# Fitting a helical minibinder to a NifU family protein

A surface that mixes positive charges with aromatic rings and aliphatic side chains poses an awkward chemical problem. A binder must cover the oily parts while compensating every polar group that it pulls away from water. The SUF system NifU family Fe-S cluster assembly protein from Lewinellaceae presented such a site to a 69-residue minibinder.

Target sequence: MDQEELNKLYDDSILQENRQPYHYGKMPDADLTLEAYNPICGDQFKLFLYTDEDSIKTAYFHGYGCAVSKASTSVLTRELEGCTIEEAKAKCRDFLNWLSEGEGAKVNAPNSWESFAAVRDFPGRLSCAQLAWETIAKEL

Starting binder sequence: GMSIKEMMEILDKAKEEGKLEEGMLDDYEEYKKRLEEVAPKPEATFTEPQKLFVDQMKVIAQELKKALQ

Predicted complex (target, then binder):
Amino acid sequence: MDQEELNKLYDDSILQENRQPYHYGKMPDADLTLEAYNPICGDQFKLFLYTDEDSIKTAYFHGYGCAVSKASTSVLTRELEGCTIEEAKAKCRDFLNWLSEGEGAKVNAPNSWESFAAVRDFPGRLSCAQLAWETIAKEL
Amino acid sequence: GMSIKEMMEILDKAKEEGKLEEGMLDDYEEYKKRLEEVAPKPEATFTEPQKLFVDQMKVIAQELKKALQ
């Protein structure tokens, strides 16, 4: 990938999420642990959720992967807190639809998703951005 | 452009000077290990995960270089 493409894909907010990922750590005592693995790009992340009945109170994540997948998982981890299980799954479906449909999508997307719009121009990176969100939507 | 050797040197210096933020510090040993694995290889032989990682490290190292000025 040339430098101009790297600059588009790895903007300041993606880099910031890599430097200071939200709640980055292994939490073996979490109520729920979900594993996100993509054999194509080699990304491996675990999401650790502390729940109270039907609500996610606190979320952590840890793993290894490309900067896009780590930043995307960091954003997701922050956004899960305060959601009910069904709200979390719906939010993840909204993100996946928003990313796949492009500029024409009329989804109420928060500003935190905007940096991932550039991934649409790099089809080989879509699975990296989607990995953790797909895991929640399908497995939570 | 920045070579893999330069990337490793910048990471080492940033760690020594306390410039690595918590997320980067936790991953420092893994980043060094993965850079060492690819350093002797021709870039044309990198797997896709190795290409993604090197691209990531190039951008991160450029930022750290500025912070070390």
């Amino acid at each position: 990938m040339d430098q101009e493409e790297l600059n588009k894909l790895y903007d300041d907010s993606i880099l910031q999420e890599n430097r200071q990922p939200y709640h980055y750590g292994k939490m073996p005592d979490a109520d729920l642990t979900l594993e996100a693995y993509n054999p194509i790009c080699g990304d491996q992340f675990k999401l650790f959720l502390y729940t109270d009945e039907d609500s996610i109170k606190t979320a952590y994540f840890h793993g290894y992967g490309c900067a896009v997948s780590k930043a995307s998982t960091s954003v997701l981890t922050r956004e899960l807190e305060g959601c009910t299980i069904e709200e979390a799954k719906a939010k993840c479906r909204d993100f996946l639809n928003w990313l796949s449909e492009g500029e024409g999508a009329k989804v109420n997307a928060p500003n935190s998703w905007e940096s991932f719009a550039a991934v649409r121009d790099f089809p080989g990176r879509l699975s990296c951005a989607q990995l953790a969100w797909e895991t929640i939507a399908k497995e939570l | 452009g920045m070579s893999i050797k330069e990337m490793m040197e910048i990471l080492d210096k940033a760690k020594e000077e306390g410039k690595l933020e918590e997320g980067m510090l936790d991953d420092y040993e893994e980043y060094k290990k993965r850079l060492e694995e690819v350093a002797p290889k021709p870039e044309a032989t990198f797997t896709e995960p190795q290409k993604l990682f090197v691209d990531q490290m190039k951008v991160i190292a450029q930022e750290l270089k500025k912070a070390l000025q």

All structures and changes in binding were computed, not measured.

At the start, the binder's second helix and the preceding loop faced target R19, Q20, Y24, Y64 and K70. Its third helix lay along target L6, Y10, L15, R19, C41, C66, A67 and R125. Each design was made from, and compared with, the best binder so far, called the reference. All edits were to the binder.

## D27S

D27S was predicted to weaken binding. In the second helix, binder D27 had made a hydrogen bond to target Y24 and a salt bridge to target K70. Serine is shorter and uncharged, so it probably could not fill both roles, although the modelled complex was too uncertain to show its contacts.

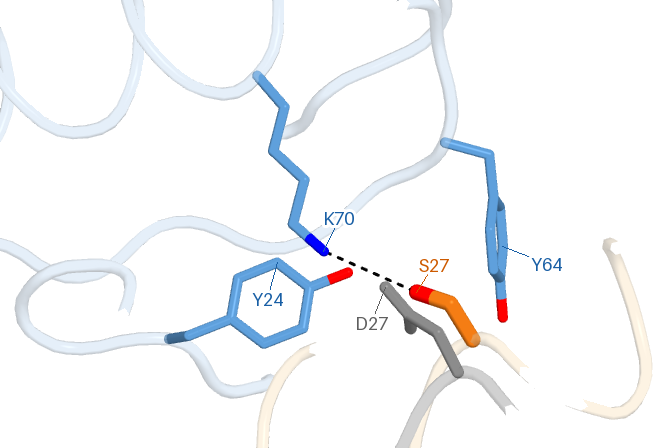
The D27S site, with the old side chain in gray, the new one in orange and target Y24, Y64 and K70 in blue. Only one of the repeated predictions is pictured each time, with dashes for its possible hydrogen bonds; the discussion ignores those that don't recur across predictions.

## L52E

L52E was predicted to be harmless, leaving binding about the same. The third-helix leucine had rested against target R125, and glutamate kept that contact while adding a salt bridge. The cost of taking charged groups out of water may have offset the new attraction. The starting binder remained the reference.

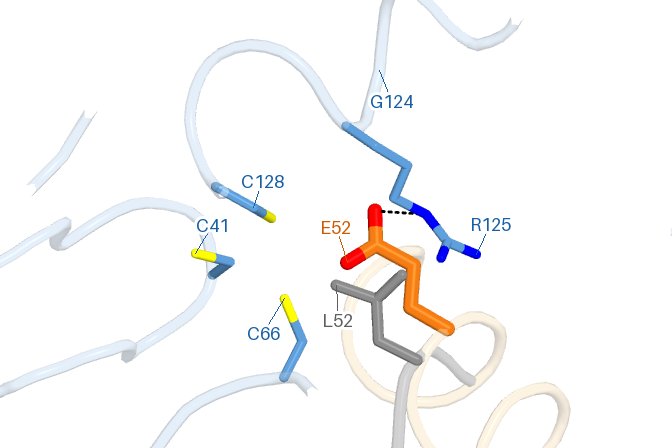
L52E beside target C41, C66, G124 and R125.

## G23E+D26A

The G23E+D26A design was predicted to bind worse. In the second helix, binder G23 had shared a backbone hydrogen bond with target R19, while binder D26 only grazed target Y24. The variant could not be placed reliably. Adding a side chain to glycine may have obstructed the close backbone approach, but neither edit was tested alone.

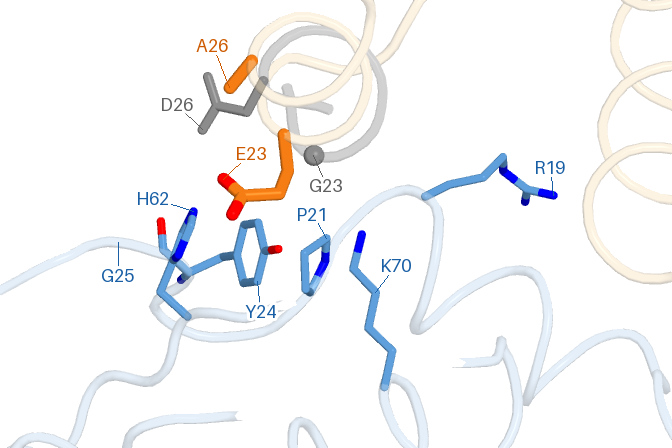
G23E+D26A laid onto the reference pose, near target R19, Y24, H62 and K70.

## D27V+D55K

With D27V+D55K, the modelled interaction got weaker. Valine could not reproduce the polar bonds of binder D27 to target Y24 and K70. Lysine reversed the charge of binder D55, which had touched target L6 and paired with target R125 from the third helix. Either change could have been responsible, and no dependable arrangement emerged to distinguish them.

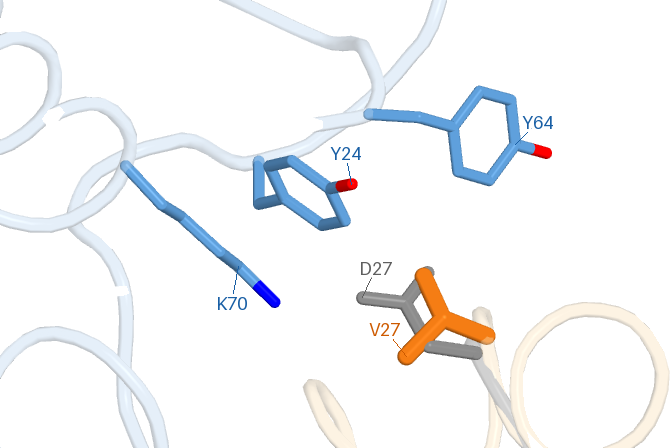
D27V laid onto the reference pose, with target Y24, Y64 and K70.

## L52D+Q56D

L52D+Q56D was predicted to boost binding greatly. Binder D52 stayed against target R125 and formed a salt bridge with it. One helical turn along, binder D56 kept the glutamine's packing against target C66 and A67 and its hydrogen bond to the A67 backbone. It added hydrogen bonding and packing with target Y10, plus its own salt bridge to R125. Binder K58 also reached target L6.

The neutral result for L52E hinted that position 56 contributed more, but aspartate is not glutamate, so the credit stayed with the pair. This design became the reference.

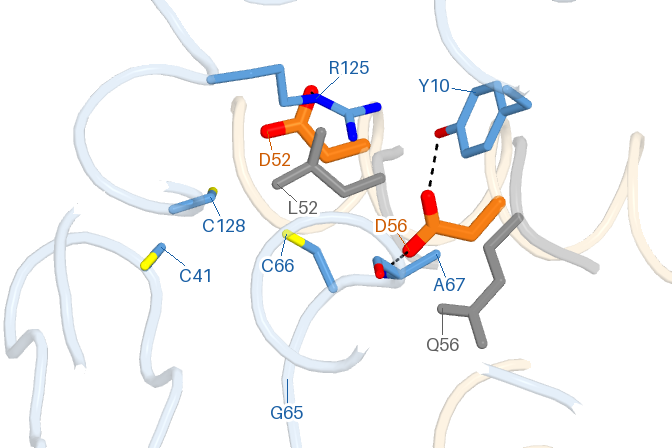
L52D+Q56D among target Y10, C66, A67 and R125.

## P49S

P49S was predicted to strengthen binding. Early in the third helix, proline had leaned on target C41. Serine preserved the contact and added a hydrogen bond to that residue's backbone. Proline cannot donate a hydrogen bond, so the new polar contact was a plausible source of the gain. The edit was carried forward.

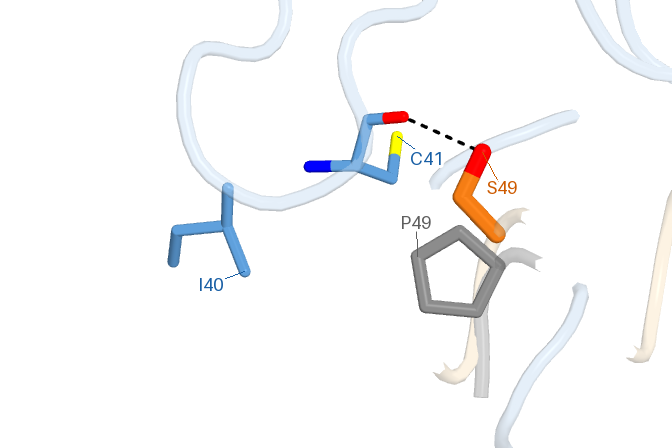
P49S next to target I40 and C41.

## E63T

E63T was predicted to diminish binding sharply. Late in the third helix, binder E63 had lain against target R19 and formed a salt bridge with it. Threonine made only glancing contact with target L15 and R19, apparently lacking the reach and charge to engage the arginine.

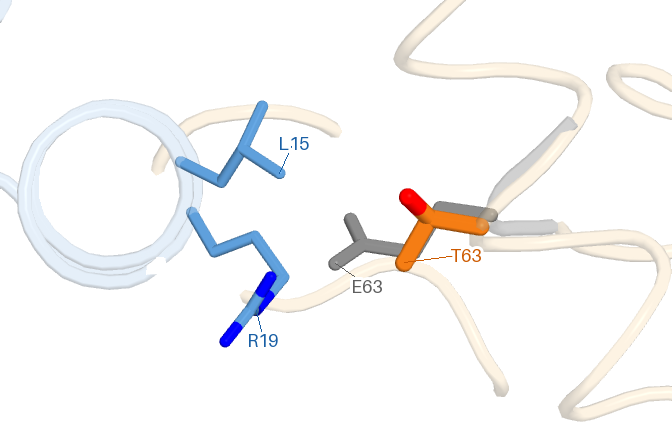
E63T facing target L15 and R19.

## E30K

After E30K, the modelled interaction became much weaker. Both side chains packed against target Y64 from the second helix. Binder Y31 gained contact with that ring, while binder M24 lost contact with target N18. These small changes did not explain so large an effect, though an added positive charge may have been unwelcome near a site bearing lysine and arginine.

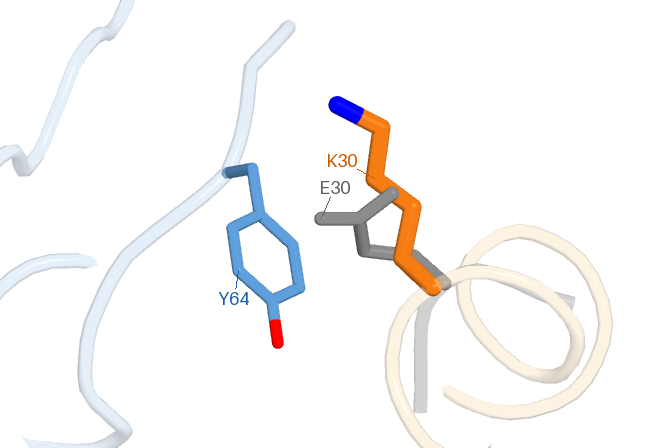
E30K alongside target Y64.

## D27V+E30L

D27V+E30L was predicted to be very harmful. In the reference, both acids touched target Y64, and binder D27 also bonded to target Y24 and K70. Hydrophobic replacements might seem suited to tyrosines, but they offer neither charge nor side-chain hydrogen bonds. That loss was a likely cause, although the variant's placement was too doubtful to inspect.

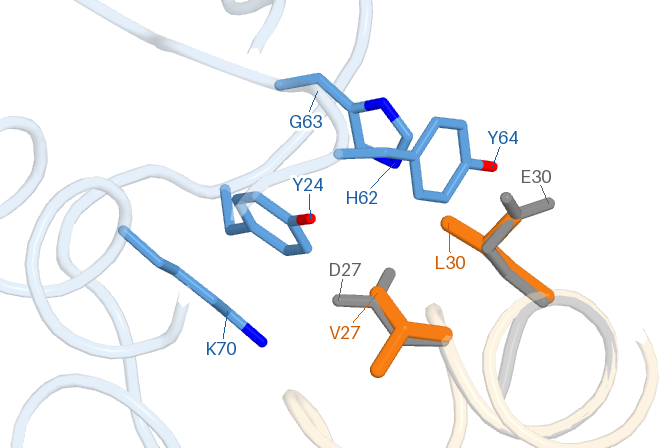
D27V+E30L laid onto the reference pose, near target Y24, H62, Y64 and K70.

## D56V

The D56V design was predicted to bind far worse. Binder D56 had linked target Y10, the A67 backbone and R125, whereas valine yielded no trustworthy complex. This single edit showed how much the prediction depended on position 56, probably because a branched hydrocarbon could not satisfy the polar groups gathered there.

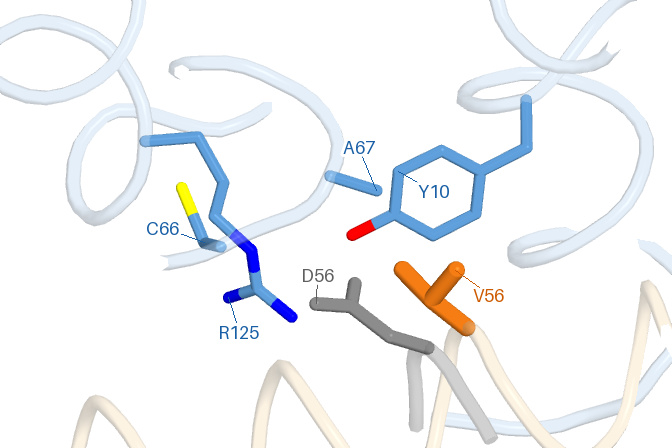
D56V surrounded by target Y10, C66, A67 and R125.

## E21D+D27M

E21D+D27M was predicted to weaken binding substantially. In the loop, binder E21 had paired with target R19 and hydrogen-bonded to target Q20. The binder now shifted, and its D21 met target Y24 and K70, the former polar partners of binder D27. Methionine retained only the packing against target Y64.

Binder G23 lost its backbone bonds to target R19 and K70, while binder D55 gained a salt bridge to target R125. The new pairings apparently did not repay the disruption.

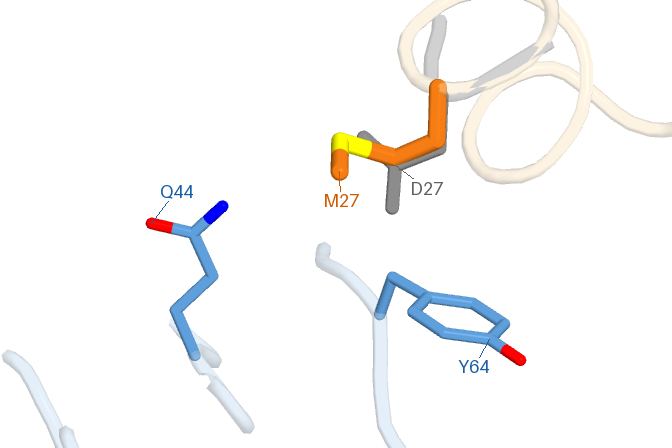
D27M near target Q44 and Y64, with the old binder laid onto the new pose.

## M24L

M24L was predicted to be helpful. Like methionine, leucine sat against target N18 and R19 from the second helix, and elsewhere binder D55 lost a hydrogen bond to the backbone of target M1. The contacts therefore offered no clear explanation. Leucine is less flexible and may have given up less freedom on binding. The reference now included L24 along with S49, D52 and D56.

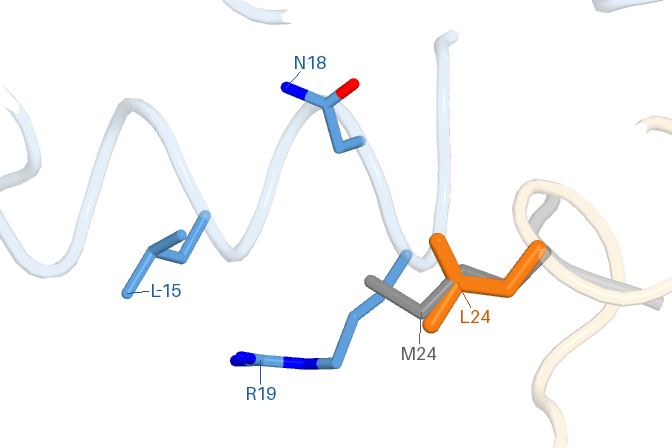
M24L against target L15, N18 and R19.

## L24Y+D56Y

With L24Y+D56Y, the modelled interaction got far weaker. Large rings replaced both the leucine beside target N18 and R19 and the aspartate among target Y10, A67 and R125. Their own contacts could not be established. Given D56V, losing the aspartate might have been enough, so this design said little about tyrosine at binder position 24.

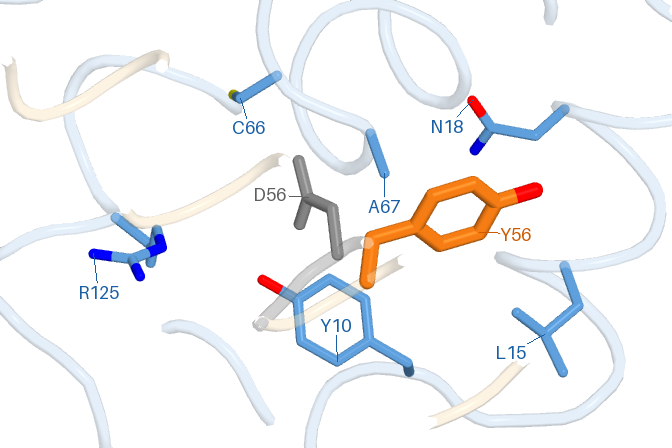
D56Y among target Y10, L15, C66, A67 and R125.

## E21D+L24F

E21D+L24F was predicted to diminish binding greatly. Phenylalanine maintained contact with target N18 and R19, and binder D55 regained its bond to the target M1 backbone. Binder D21 still touched target R19 but lost the salt bridge and all contact with target Q20. Aspartate is one methylene shorter than glutamate and may simply have fallen short, although the bulkier ring could also have contributed.

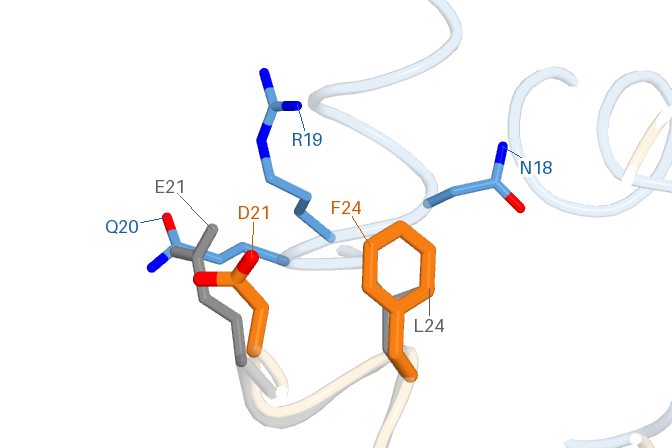
E21D+L24F beside target N18, R19 and Q20.

## L24E

L24E was predicted to be strongly harmful. Glutamate formed a salt bridge with target R19 but gave up leucine's contact with target N18. Binder D27 and D55 also lost their packing against target Y64 and M1, respectively, and binder D52 lost a backbone hydrogen bond with target R125. Since binder E21 and E63 already paired with that same R19, another acid probably offered less than the hydrophobic packing it replaced.

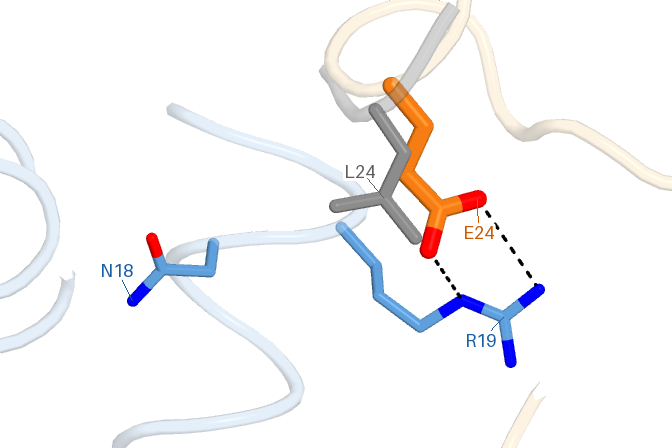
L24E next to target N18 and R19.

## L24E+S49Y

The L24E+S49Y design was predicted to bind much worse. Binder E24 again traded contact with target N18 for a salt bridge to target R19. Tyrosine touched target C41 without serine's hydrogen bond. Binder G23 and E63 lost their bonds to R19, and binder D56 its backbone bond with target Y10, although binder D55 gained a salt bridge to target R125. Because L24E alone had fared so poorly, the tyrosine's effect remained unclear.

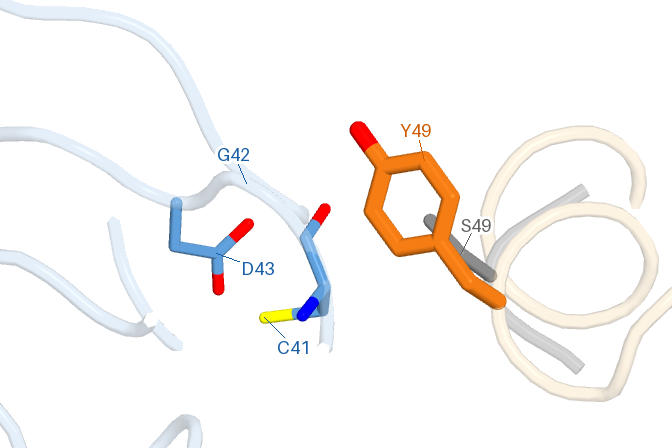
S49Y by target C41, G42 and D43.

## E21K+E30D

E21K+E30D was predicted to weaken binding severely. Lysine put a positive charge beside target R19, replacing a salt bridge with likely repulsion, and contact with target Q20 disappeared. Binder D30 still reached target Y64, while binder D26 lost a hydrogen bond to target H62. The charge reversal was the more obvious suspect, but it was not isolated.

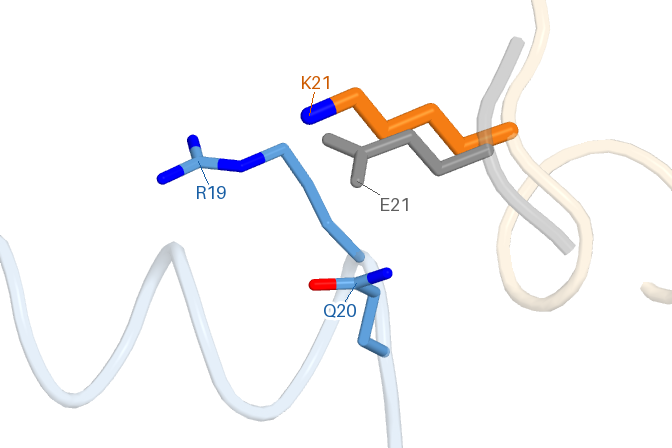
E21K facing target R19 and Q20.

## L24E+V59I

For L24E+V59I, the modelled interaction was much weaker. In the third helix, isoleucine covered the same target L6, Y10 and L15 patch as valine. Binder E24 left target N18 and paired with target R19, while binder E63 lost its own salt bridge there, suggesting competition between the acids. Binder D56 also lost its backbone bond with target Y10. L24E could have accounted for the outcome without any harm from V59I.

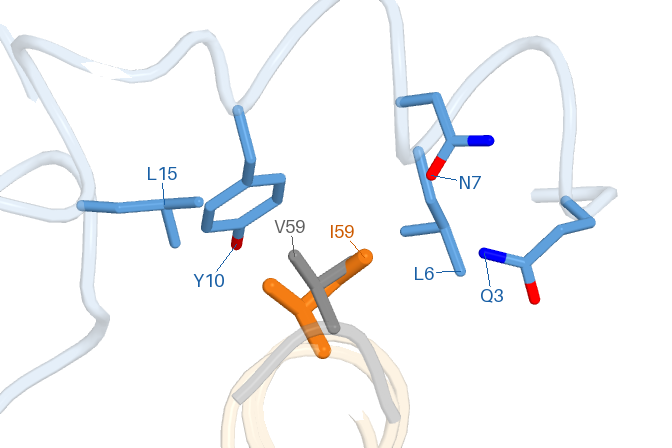
V59I against target L6, Y10 and L15.

## D56R

D56R was predicted to diminish binding drastically. Aspartate had bonded to target Y10, the A67 backbone and R125, and no credible bound arrangement was found for arginine. A long, positive side chain probably crowded the site and repelled R125. As with valine and tyrosine, the result was consistent with a preference for a compact acid.

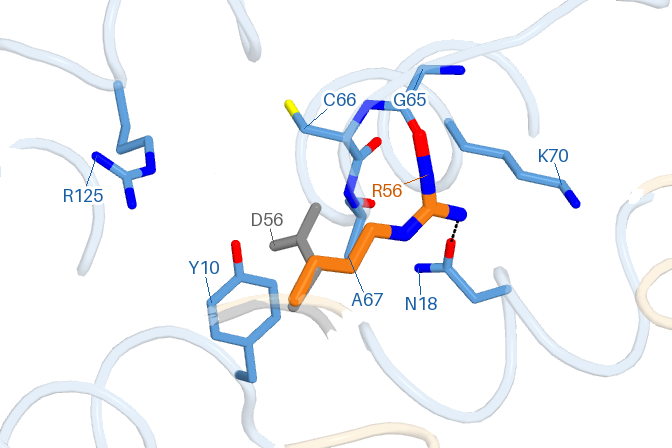
D56R among target Y10, C66, A67, K70 and R125.

## The resulting binder

The best design of the series carried M24L+P49S+L52D+Q56D. It was predicted to bind far better than the starting binder, and its interface was modelled with confidence.

Final binder sequence: GMSIKEMMEILDKAKEEGKLEEGLLDDYEEYKKRLEEVAPKPEATFTESQKDFVDDMKVIAQELKKALQ

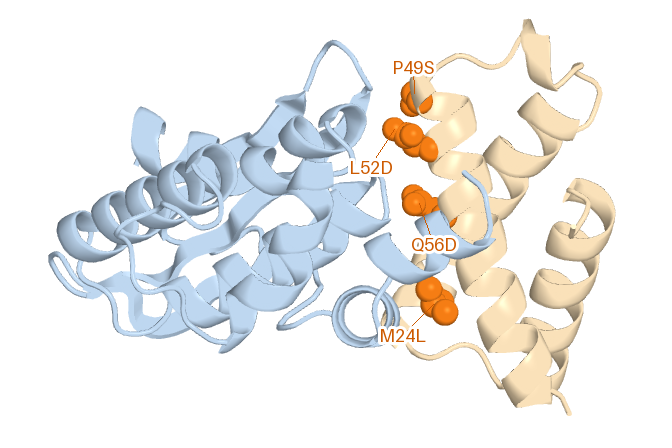
The whole final complex, with the target in pale blue, the binder in pale orange and side chains that differ from the start as orange spheres.

## What this target wants from a binder

The predictions favored acids placed where they could reach the target's positive charges. Binder D56 joined target R125 to Y10 and the A67 backbone, with binder D52 alongside, although leucine and glutamate had performed alike at position 52. Binder D27 linked target K70 and Y24, and the longer E21 and E63 of the binder reached target R19. At binder position 30, glutamate was strongly preferred to lysine.

Between these charges, the predictions favored leucine at binder position 24, against target N18 and R19, and a small hydrogen-bonding serine at position 49, beside target C41. Binder G23 allowed a close backbone approach and binder V59 covered the hydrophobic patch, though the evidence at these positions and at 21 came only from paired edits.

The changes to avoid, according to the predictions, were removing or reversing the charge at binder positions 27, 30, 56 and 63, placing an acid at 24, and probably shortening or reversing E21. An extra salt bridge did not by itself improve predicted binding: a charged side chain also had to suit the packing and hydrogen bonds around it.